# Mutating a nanobody against a bacterial DUF3303 protein

A tyrosine sits in a loop at the heart of the site, between a helix bearing alanine and leucine and a strand whose backbone is open to pairing. It belongs to the target, a bacterial DUF3303 domain-containing protein, and the binder is a nanobody. All structures and binding effects described here come from computation and await testing in the laboratory.

Target sequence: MDRYLIVSPHTVEECKKAIHQVHALGYITHFDWGCAVGDHTGWAIIEADSEAEALLVVPSFERPKARAVRLKKFSPEEVRGMHAAS

Starting nanobody: QVQLQESGGGLVQAGGSLKLSCTASGLSSKINEVGWFRQIARKKREFVASIIVKAGITNYLDSVKGRFIISRDDAKNTLYLQMNSLKPEDTAVYYCAAIRFEPEFGGVRVSHYWGQGTQVTVSS

Predicted structure:
């Protein structure tokens, strides 16, 4: 299972529908939205077994425009080991 | 343990209709969305239709909107897809799906469940 940043752009006309559907899906508090500040995009951190599975959190009507960015979280230990090897 | 089984597929002439059924067992209140996907030969699975369970909100792939109707019978744990005005391009294996979203500290965990699929073939 990996972590993904979901980037879900939509049109200004789609904002209310997108927010409403995410609320109905039960995780509105896990999406951050730029709509009120002029960037019509939703973002979320998702754990899933694949990019395709992670994208399922995006309402189906905007899913074709969405992308999932696979993330790596570094520990201080990993960073120290990286410097030592170089 | 969630199990999904599709039925109702078959061969039909263009312009005809079929009704798919998906019987679920092991479903819980944790399922957030149910729906249908299809796989056309040598392509990735394509979204067809869904219901957001709690609100009853339906969504459709644009190319099936107005022809396909998704519905659910909660008492029978059964999901349906009424397919009207079928076209040869609707030929695919149709999969029932259930999607669970688990909000967690720091994110949302996604899990999904598929049936085995039912073949729909639309002849010209």
């Amino acid at each position: 299972m990996d972590r993904y940043l979901i980037v879900s752009p939509h049109t200004v006309e789609e904002c209310k529908k997108a927010i409403h559907q995410v609320h109905a899906l039960g995780y509105i508090t896990h999406f951050d939205w730029g709509c009120a500040v002029g960037d019509h995009t939703g973002w979320a951190i998702i754990e899933a077994d694949s990019e395709a599975e992670a994208l399922l959190v995006v309402p189906s009507f905007e899913r074709p425009k969405a992308r999932a960015v696979r993330l790596k979280k570094f520990s201080p230990e990993e960073v120290r080991g990286m410097h030592a090897a170089s | 343990q969630v199990q999904l089984q599709e039925s109702g597929g078959g061969l039909v002439q263009a312009g005809g209709s079929l009704k798919l059924s998906c019987t679920a067992s092991g479903l819980s209140s944790k399922i957030n969305e149910v729906g249908w996907f299809r796989q056309i030969a040598r392509k990735k699975r394509e979204f067809v239709a869904s219901i957001i369970v709690k609100a009853g909100i339906t969504n459709y792939l644009d190319s099936v909107k107005g022809r396909f109707i998704i519905s659910r019978d909660d008492a029978k744990n059964t999901l349906y897809l009424q397919m009207n005005s079928l076209k040869p391009e609707d030929t695919a294996v149709y999969y029932c799906a259930a999607i669970r979203f688990e909000p967690e500290f720091g994110g949302v965990r996604v899990s999904h469940y598929w049936g085995q699929g039912t073949q729909v073939t639309v002849s010209s």

Numbering runs sequentially along each chain, without an antibody scheme. Initially, the nanobody's CDR1 and CDR2 loops meet the target helix carrying Gln21, Ala24 and Leu25. Its CDR3 covers the target's Tyr27, His30 and Leu56 and pairs with the strand from Ile45 to Glu47. Each round mutates the reference, the best design so far, and is compared with it.

## Round 1: I52Y

I52Y in CDR2 brings a large predicted loss. The original isoleucine rests against the target's Gln21, Ala24 and Leu25, whereas the mutant cannot be placed reliably. An aromatic ring may be too bulky for this stretch of helix.

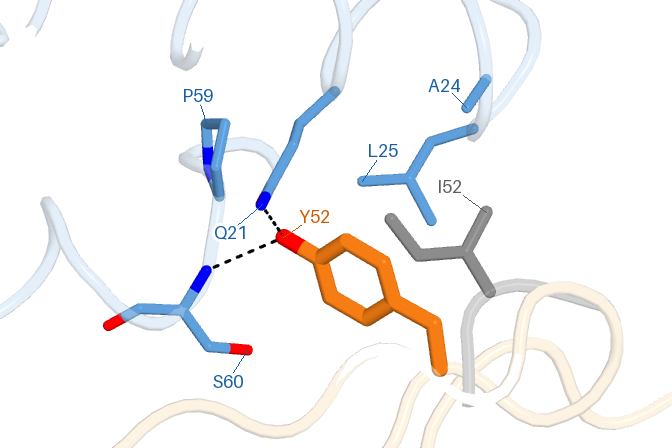
I52Y beside target Gln21, Ala24 and Leu25, with the old side chain gray, the new one orange and target residues blue. Each close-up shows one of several predicted models, with close polar atoms joined by dashes; only those that persist from model to model count as bonds in the text.

## Round 2: R109N

R109N in CDR3 leaves predicted binding essentially unchanged. Arginine lies against the target's Met1 and forms a salt bridge with its Glu47; asparagine only grazes them. The bridge seems to contribute little, as is common for exposed ion pairs. The reference keeps arginine.

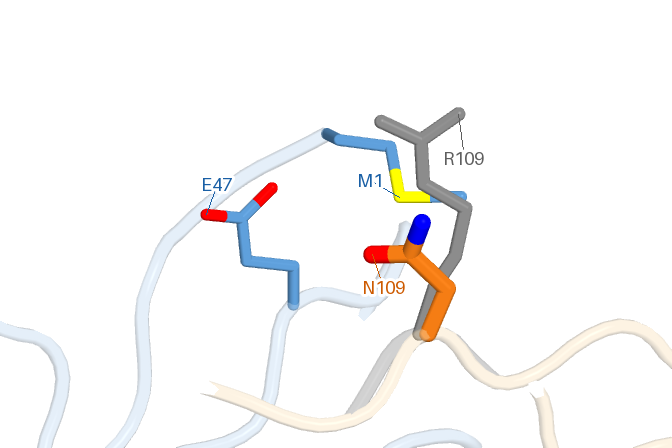
R109N with target Met1 and Glu47.

## Round 3: I52L and N59S

With I52L and N59S, predicted binding is much weaker. No dependable complex emerges. Leucine branches differently from isoleucine, and serine may be too short to reproduce Asn59's hydrogen bond to the target's Gln21. Either CDR2 mutation could be responsible.

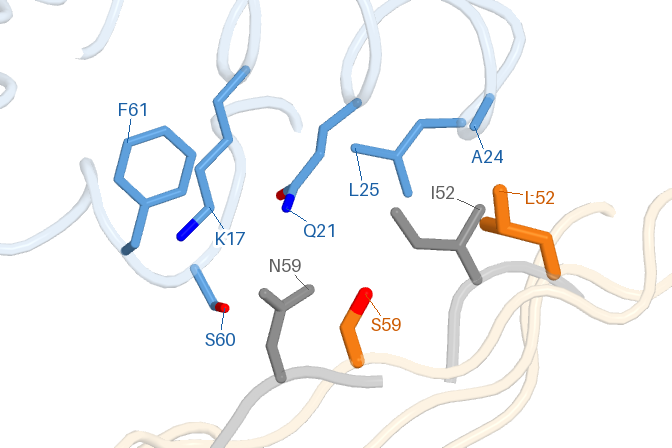
I52L and N59S with target residues including Gln21, Ala24, Leu25 and Ser60.

## Round 4: E33Q and R109L

E33Q and R109L together produce a large predicted loss. The binder's Glu33, in CDR1, normally lies against target Leu25, and its Arg109 pairs with target Glu47, but the mutant's placement is uncertain. Since round 2 tolerates losing the salt bridge, that alone is an unlikely cause.

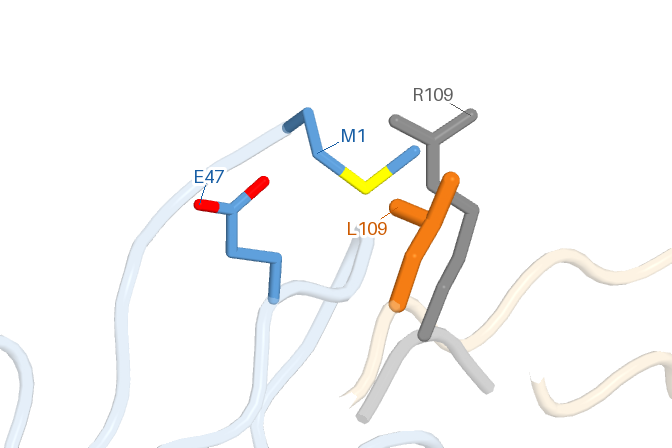
R109L with target Met1 and Glu47.

## Round 5: S50D and I52Y

Predicted binding is weaker with S50D and I52Y. Aspartate, like serine, only skims the target's Ser60. Tyrosine hydrogen-bonds to target Gln21 and touches Leu25 but gives up Ala24, while the binder's Glu33 slips off Leu25. The loss is milder than with I52Y alone, yet the new bond apparently cannot make up for the disturbed fit.

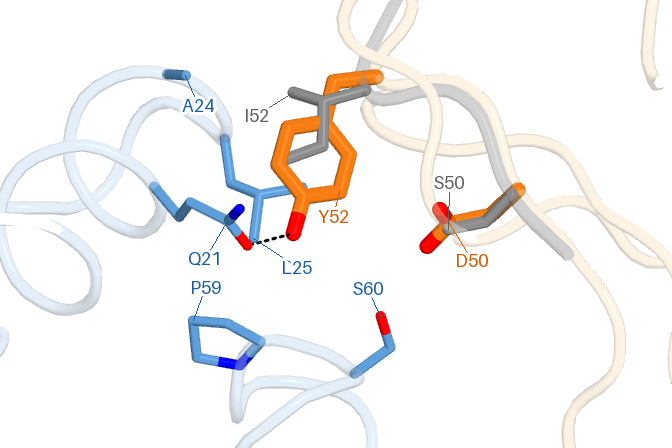
I52Y and S50D with target residues including Gln21, Ala24, Leu25 and Ser60.

## Round 6: I99N and V108I

I99N and V108I, both in CDR3, yield a large predicted gain. Asn99 largely withdraws from the target's Leu56, which isoleucine had touched. Ile108 retains valine's backbone hydrogen bonds to target Ile45 and Glu47 and its contacts with Tyr27, His30 and Ile46, and also reaches Phe31. The binder's Val110 now meets target Ile46, although its His112 loses a hydrogen bond to Glu53. This comparison cannot apportion the credit, and both mutations enter the reference.

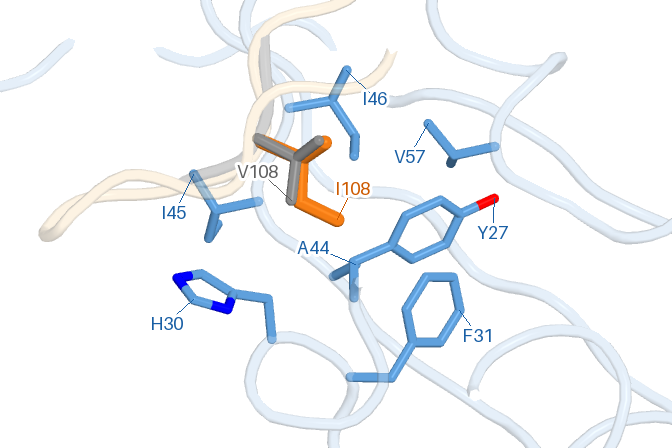
V108I with target residues including Tyr27, His30, Phe31 and Ile46.

## Round 7: P103K and E104L

P103K with E104L makes no appreciable difference to predicted binding. Lysine adds the target's Tyr27 to proline's contact with His30. Leucine preserves the backbone hydrogen bond to His30 and removes a negative charge near target Glu47. These seemingly helpful changes bring no net benefit, and neither is kept.

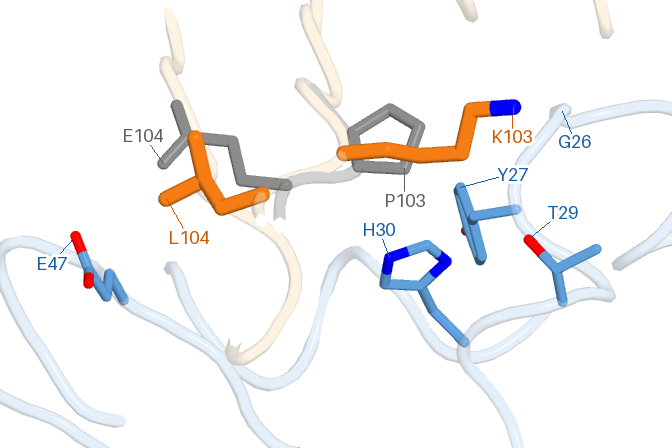
P103K and E104L with target residues including Tyr27, His30 and Glu47.

## Round 8: I52V and P103A

A large predicted loss follows I52V and P103A. Alanine still touches the target's His30, but valine, a carbon smaller than isoleucine, holds Ala24 and Leu25 without reaching Gln21. The binder's Val110 also leaves target Ile46 and Glu53. Poorer filling at position 52 is plausible, though losing proline may also loosen CDR3.

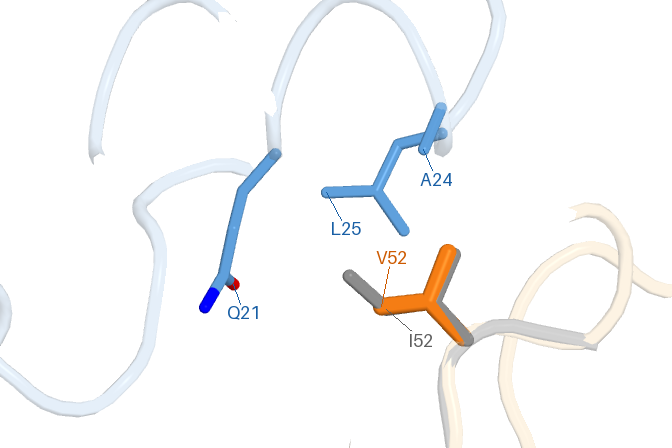
I52V with target Gln21, Ala24 and Leu25.

## Round 9: E33L

E33L weakens predicted binding. Leucine contacts the target's Leu25 just as glutamate does, while the binder's Val110 loses touch with target Ile46. The local packing does not explain the result, though glutamate's charge may suit the neighborhood of target Arg63.

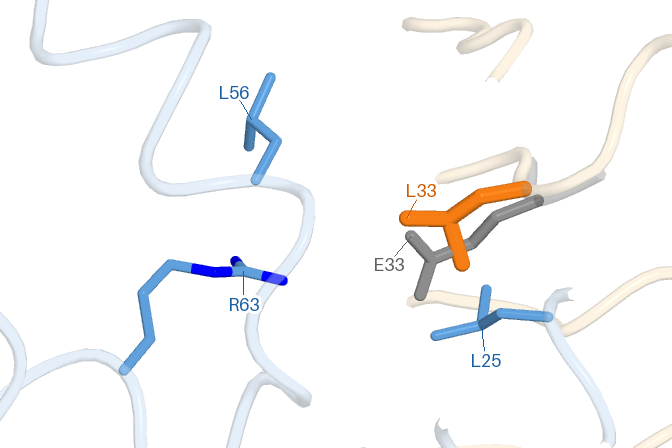
E33L with target Leu25, Leu56 and Arg63.

## Round 10: I108V

Reverting with I108V has a negligible predicted effect. Valine gives up the target's Phe31 but keeps the other contacts at this position, including the strand pairing. Because this variant differs from the start only by I99N, that mutation probably supplies most of the gain in round 6, for reasons the contacts do not reveal. Ile108 stays in the reference.

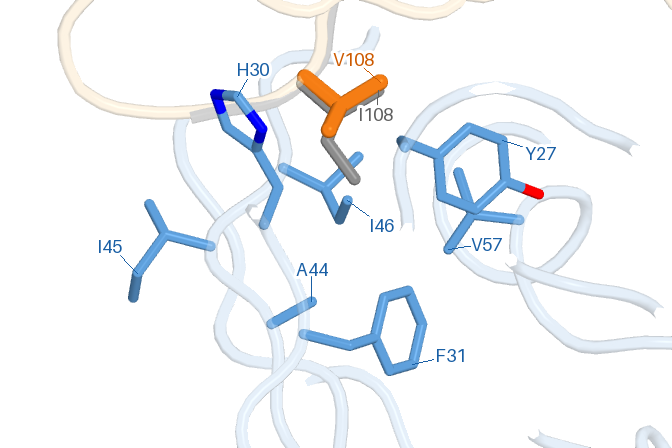
I108V with target residues including Tyr27, His30, Phe31 and Ile46.

## Round 11: I57R

Predicted binding becomes much weaker with I57R. This CDR2 isoleucine only brushes the target's His20, Gln21 and Ala24. Arginine settles against Gln21, but the binder's Phe101 loses target Leu25, suggesting that the long, charged side chain disturbs more valuable packing elsewhere.

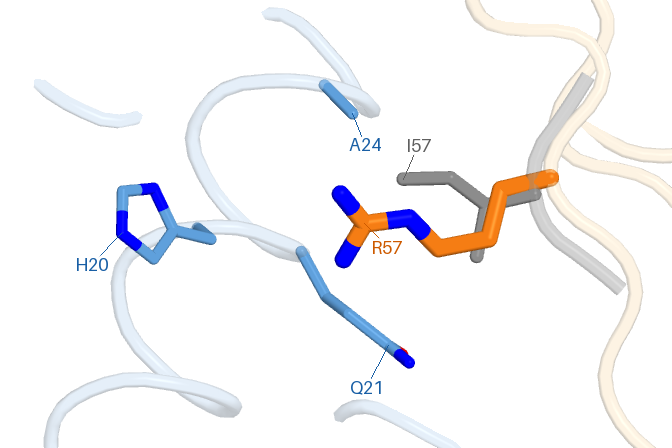
I57R with target His20, Gln21 and Ala24.

## Round 12: I52D and H112N

I52D combined with H112N gives a large predicted loss, and no trustworthy binding mode is found. Aspartate would put charge against the target's nonpolar Ala24 and Leu25, while asparagine replaces a CDR3 histidine resting on target Glu53 and Leu56. Earlier results make position 52 the likelier cause, without proving it.

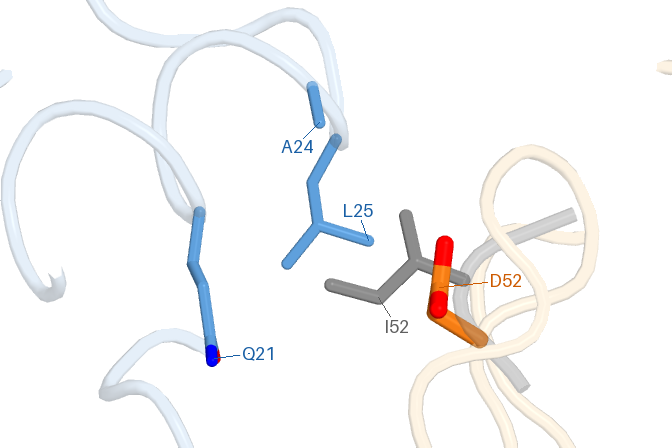
I52D with target Gln21, Ala24 and Leu25.

## Round 13: F101Y and G107F

F101Y and G107F leave predicted binding about level. Tyrosine keeps phenylalanine's seat among the target's Leu25, Tyr27, Leu56 and Val57 and adds a hydrogen bond to the Leu56 backbone. Phe107 covers target Ile45 and Glu47, but the binder's Gly106 loses its bond to Arg3 and Val110 leaves Glu53. Gains and losses may cancel, and the reference stands.

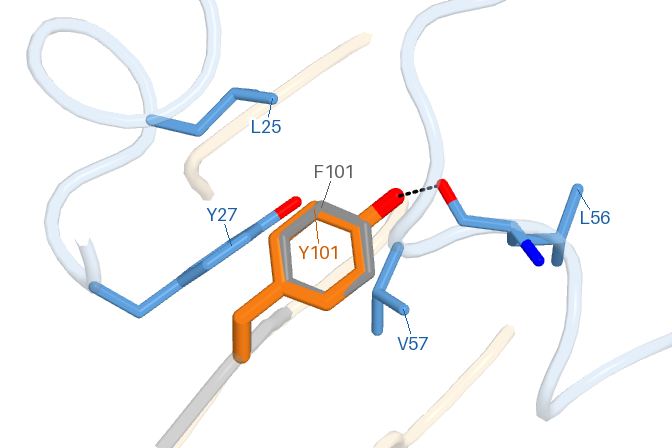
F101Y with target Leu25, Tyr27, Leu56 and Val57.

## Round 14: G106L

G106L registers as neither a predicted gain nor a loss. Both residues hydrogen-bond to the target's Arg3 through their backbone, and the leucine side chain finds no new partner. Glycine remains.

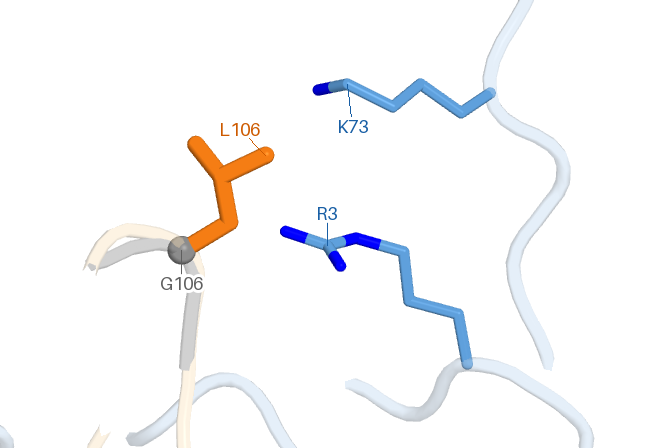
G106L with target Arg3 and Lys73.

## Round 15: R109N and V110Y

R109N and V110Y make predicted binding much weaker, leaving the complex poorly defined. In the reference, Val110 fits against the target's Ile46, Ala48 and Glu53 while its backbone pairs with Glu47. R109N is tolerated in round 2, so suspicion falls on tyrosine crowding the paired strands.

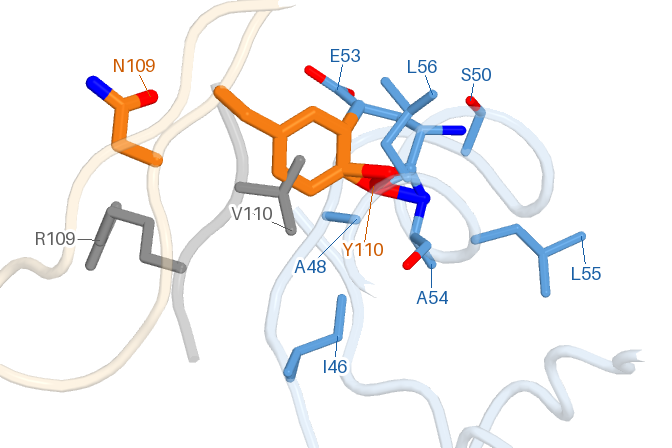
V110Y and R109N with target residues including Ile46, Ala48, Glu53 and Leu56.

## Round 16: A55L and P103Q

The outcome of A55L and P103Q is a predicted loss. Leu55, in CDR2, makes firmer contact with the target's Ala24, and Gln103 keeps His30 while hydrogen-bonding to the backbone of target Gly26. However, the binder's Glu104 and Gly106 lose their backbone bonds to His30 and Arg3, and Ile108 leaves Phe31. The new contacts seem to come at the expense of CDR3's seating.

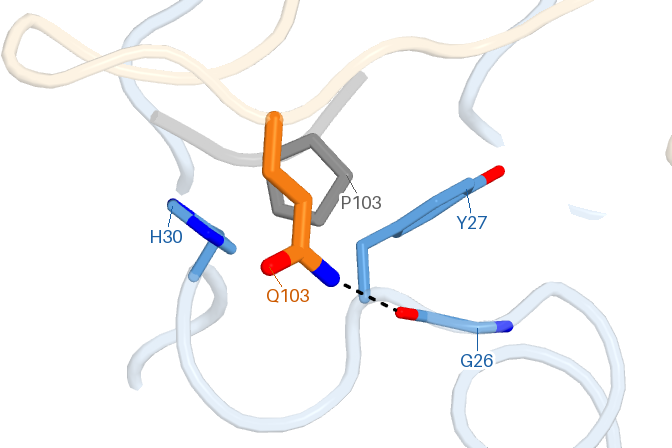
P103Q with target Gly26, Tyr27 and His30.

## Round 17: G107V

G107V strengthens predicted binding. Glycine scarcely reaches the target's His30 and Ile45, whereas valine lies along Ile45, Ile46 and Glu47, although the binder's Gly106 loses its bond to Arg3. Beta-branched residues favor extended backbone, so valine may both cover the strand and steady the pairing. Phenylalanine in round 13 misses Ile46 and, alongside F101Y, offers no gain. Val107 joins the reference.

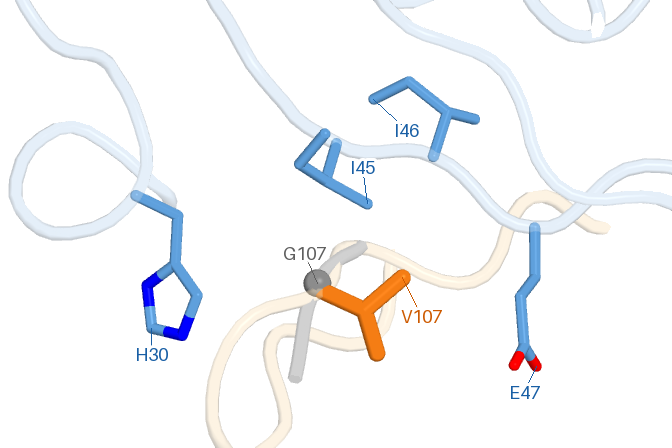
G107V with target His30, Ile45, Ile46 and Glu47.

## Round 18: V34M

With V34M in CDR1, predicted binding is weaker. Neither residue has lasting contact with the target. The binder's Glu33 gains a salt bridge to target Arg63, and its Ser50 and Asn59 hydrogen-bond to Ser60, so the contacts do not account for the loss. Methionine may disturb the nanobody's internal packing.

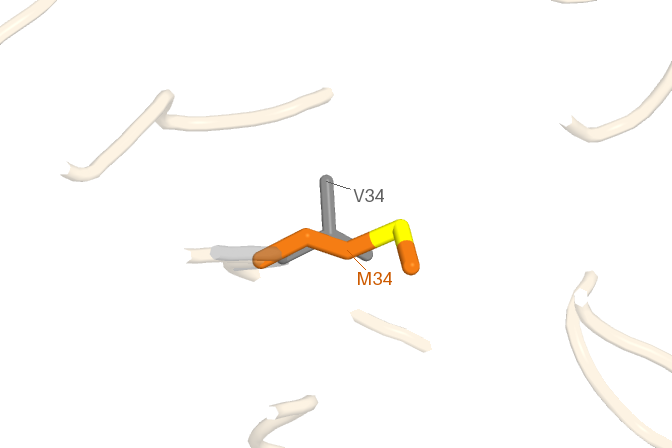
V34M, with no target residue close enough to be drawn.

## Round 19: E104L and H112V

E104L and H112V deliver a predicted gain. Leu104 keeps the backbone bond to the target's His30, and Val112 takes over histidine's contacts with Glu53 and Leu56. Framework residues also engage: Phe37 meets target Leu56, and Trp114 hydrogen-bonds to Glu53. The smaller valine may allow this closer approach, but neither mutation is tested alone. Both are carried forward.

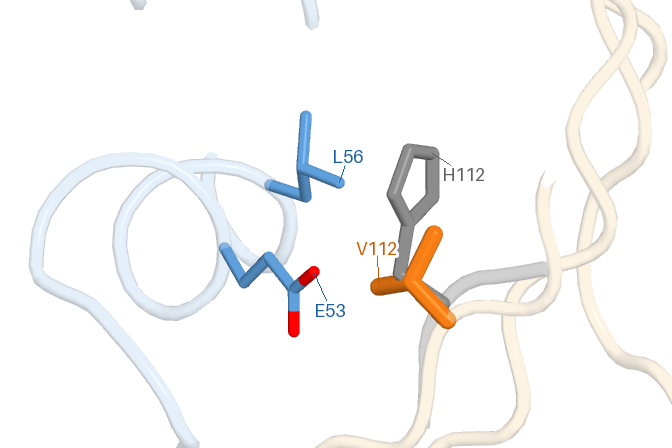
H112V with target Glu53 and Leu56.

## The resulting design

The best design carries I99N, E104L, G107V, V108I and H112V, all in CDR3. Its interface is confidently modelled, and its predicted binding is much stronger than that of the starting nanobody.

Final sequence: QVQLQESGGGLVQAGGSLKLSCTASGLSSKINEVGWFRQIARKKREFVASIIVKAGITNYLDSVKGRFIISRDDAKNTLYLQMNSLKPEDTAVYYCAANRFEPLFGVIRVSVYWGQGTQVTVSS

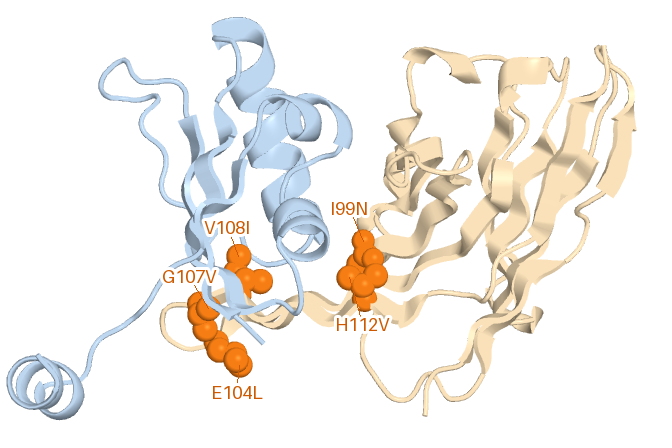
The whole final complex, with the target pale blue, the binder pale orange and side chains that differ from the start as orange spheres.

## What this target wants from a binder

The predictions favor a CDR3 that pairs its backbone with the target's Ile45 and Glu47 and lines that strand with compact, branched side chains: valine at binder positions 107 and 110, and isoleucine or valine at 108. An aromatic ring at 101 occupies the patch formed by target Leu25, Tyr27, Leu56 and Val57. Asparagine is favored over isoleucine at 99, and Leu104 and Val112 are favored as a pair.

On the target helix bearing Gln21, Ala24 and Leu25, the predictions favor keeping the binder's Ile52, since every design that replaces it fares worse, along with Glu33, Val34 and Ile57. They argue against arginine at 57 and probably against a large ring at 110. Extra hydrogen bonds and salt bridges are unreliable guides here, especially when they displace existing packing or backbone pairing.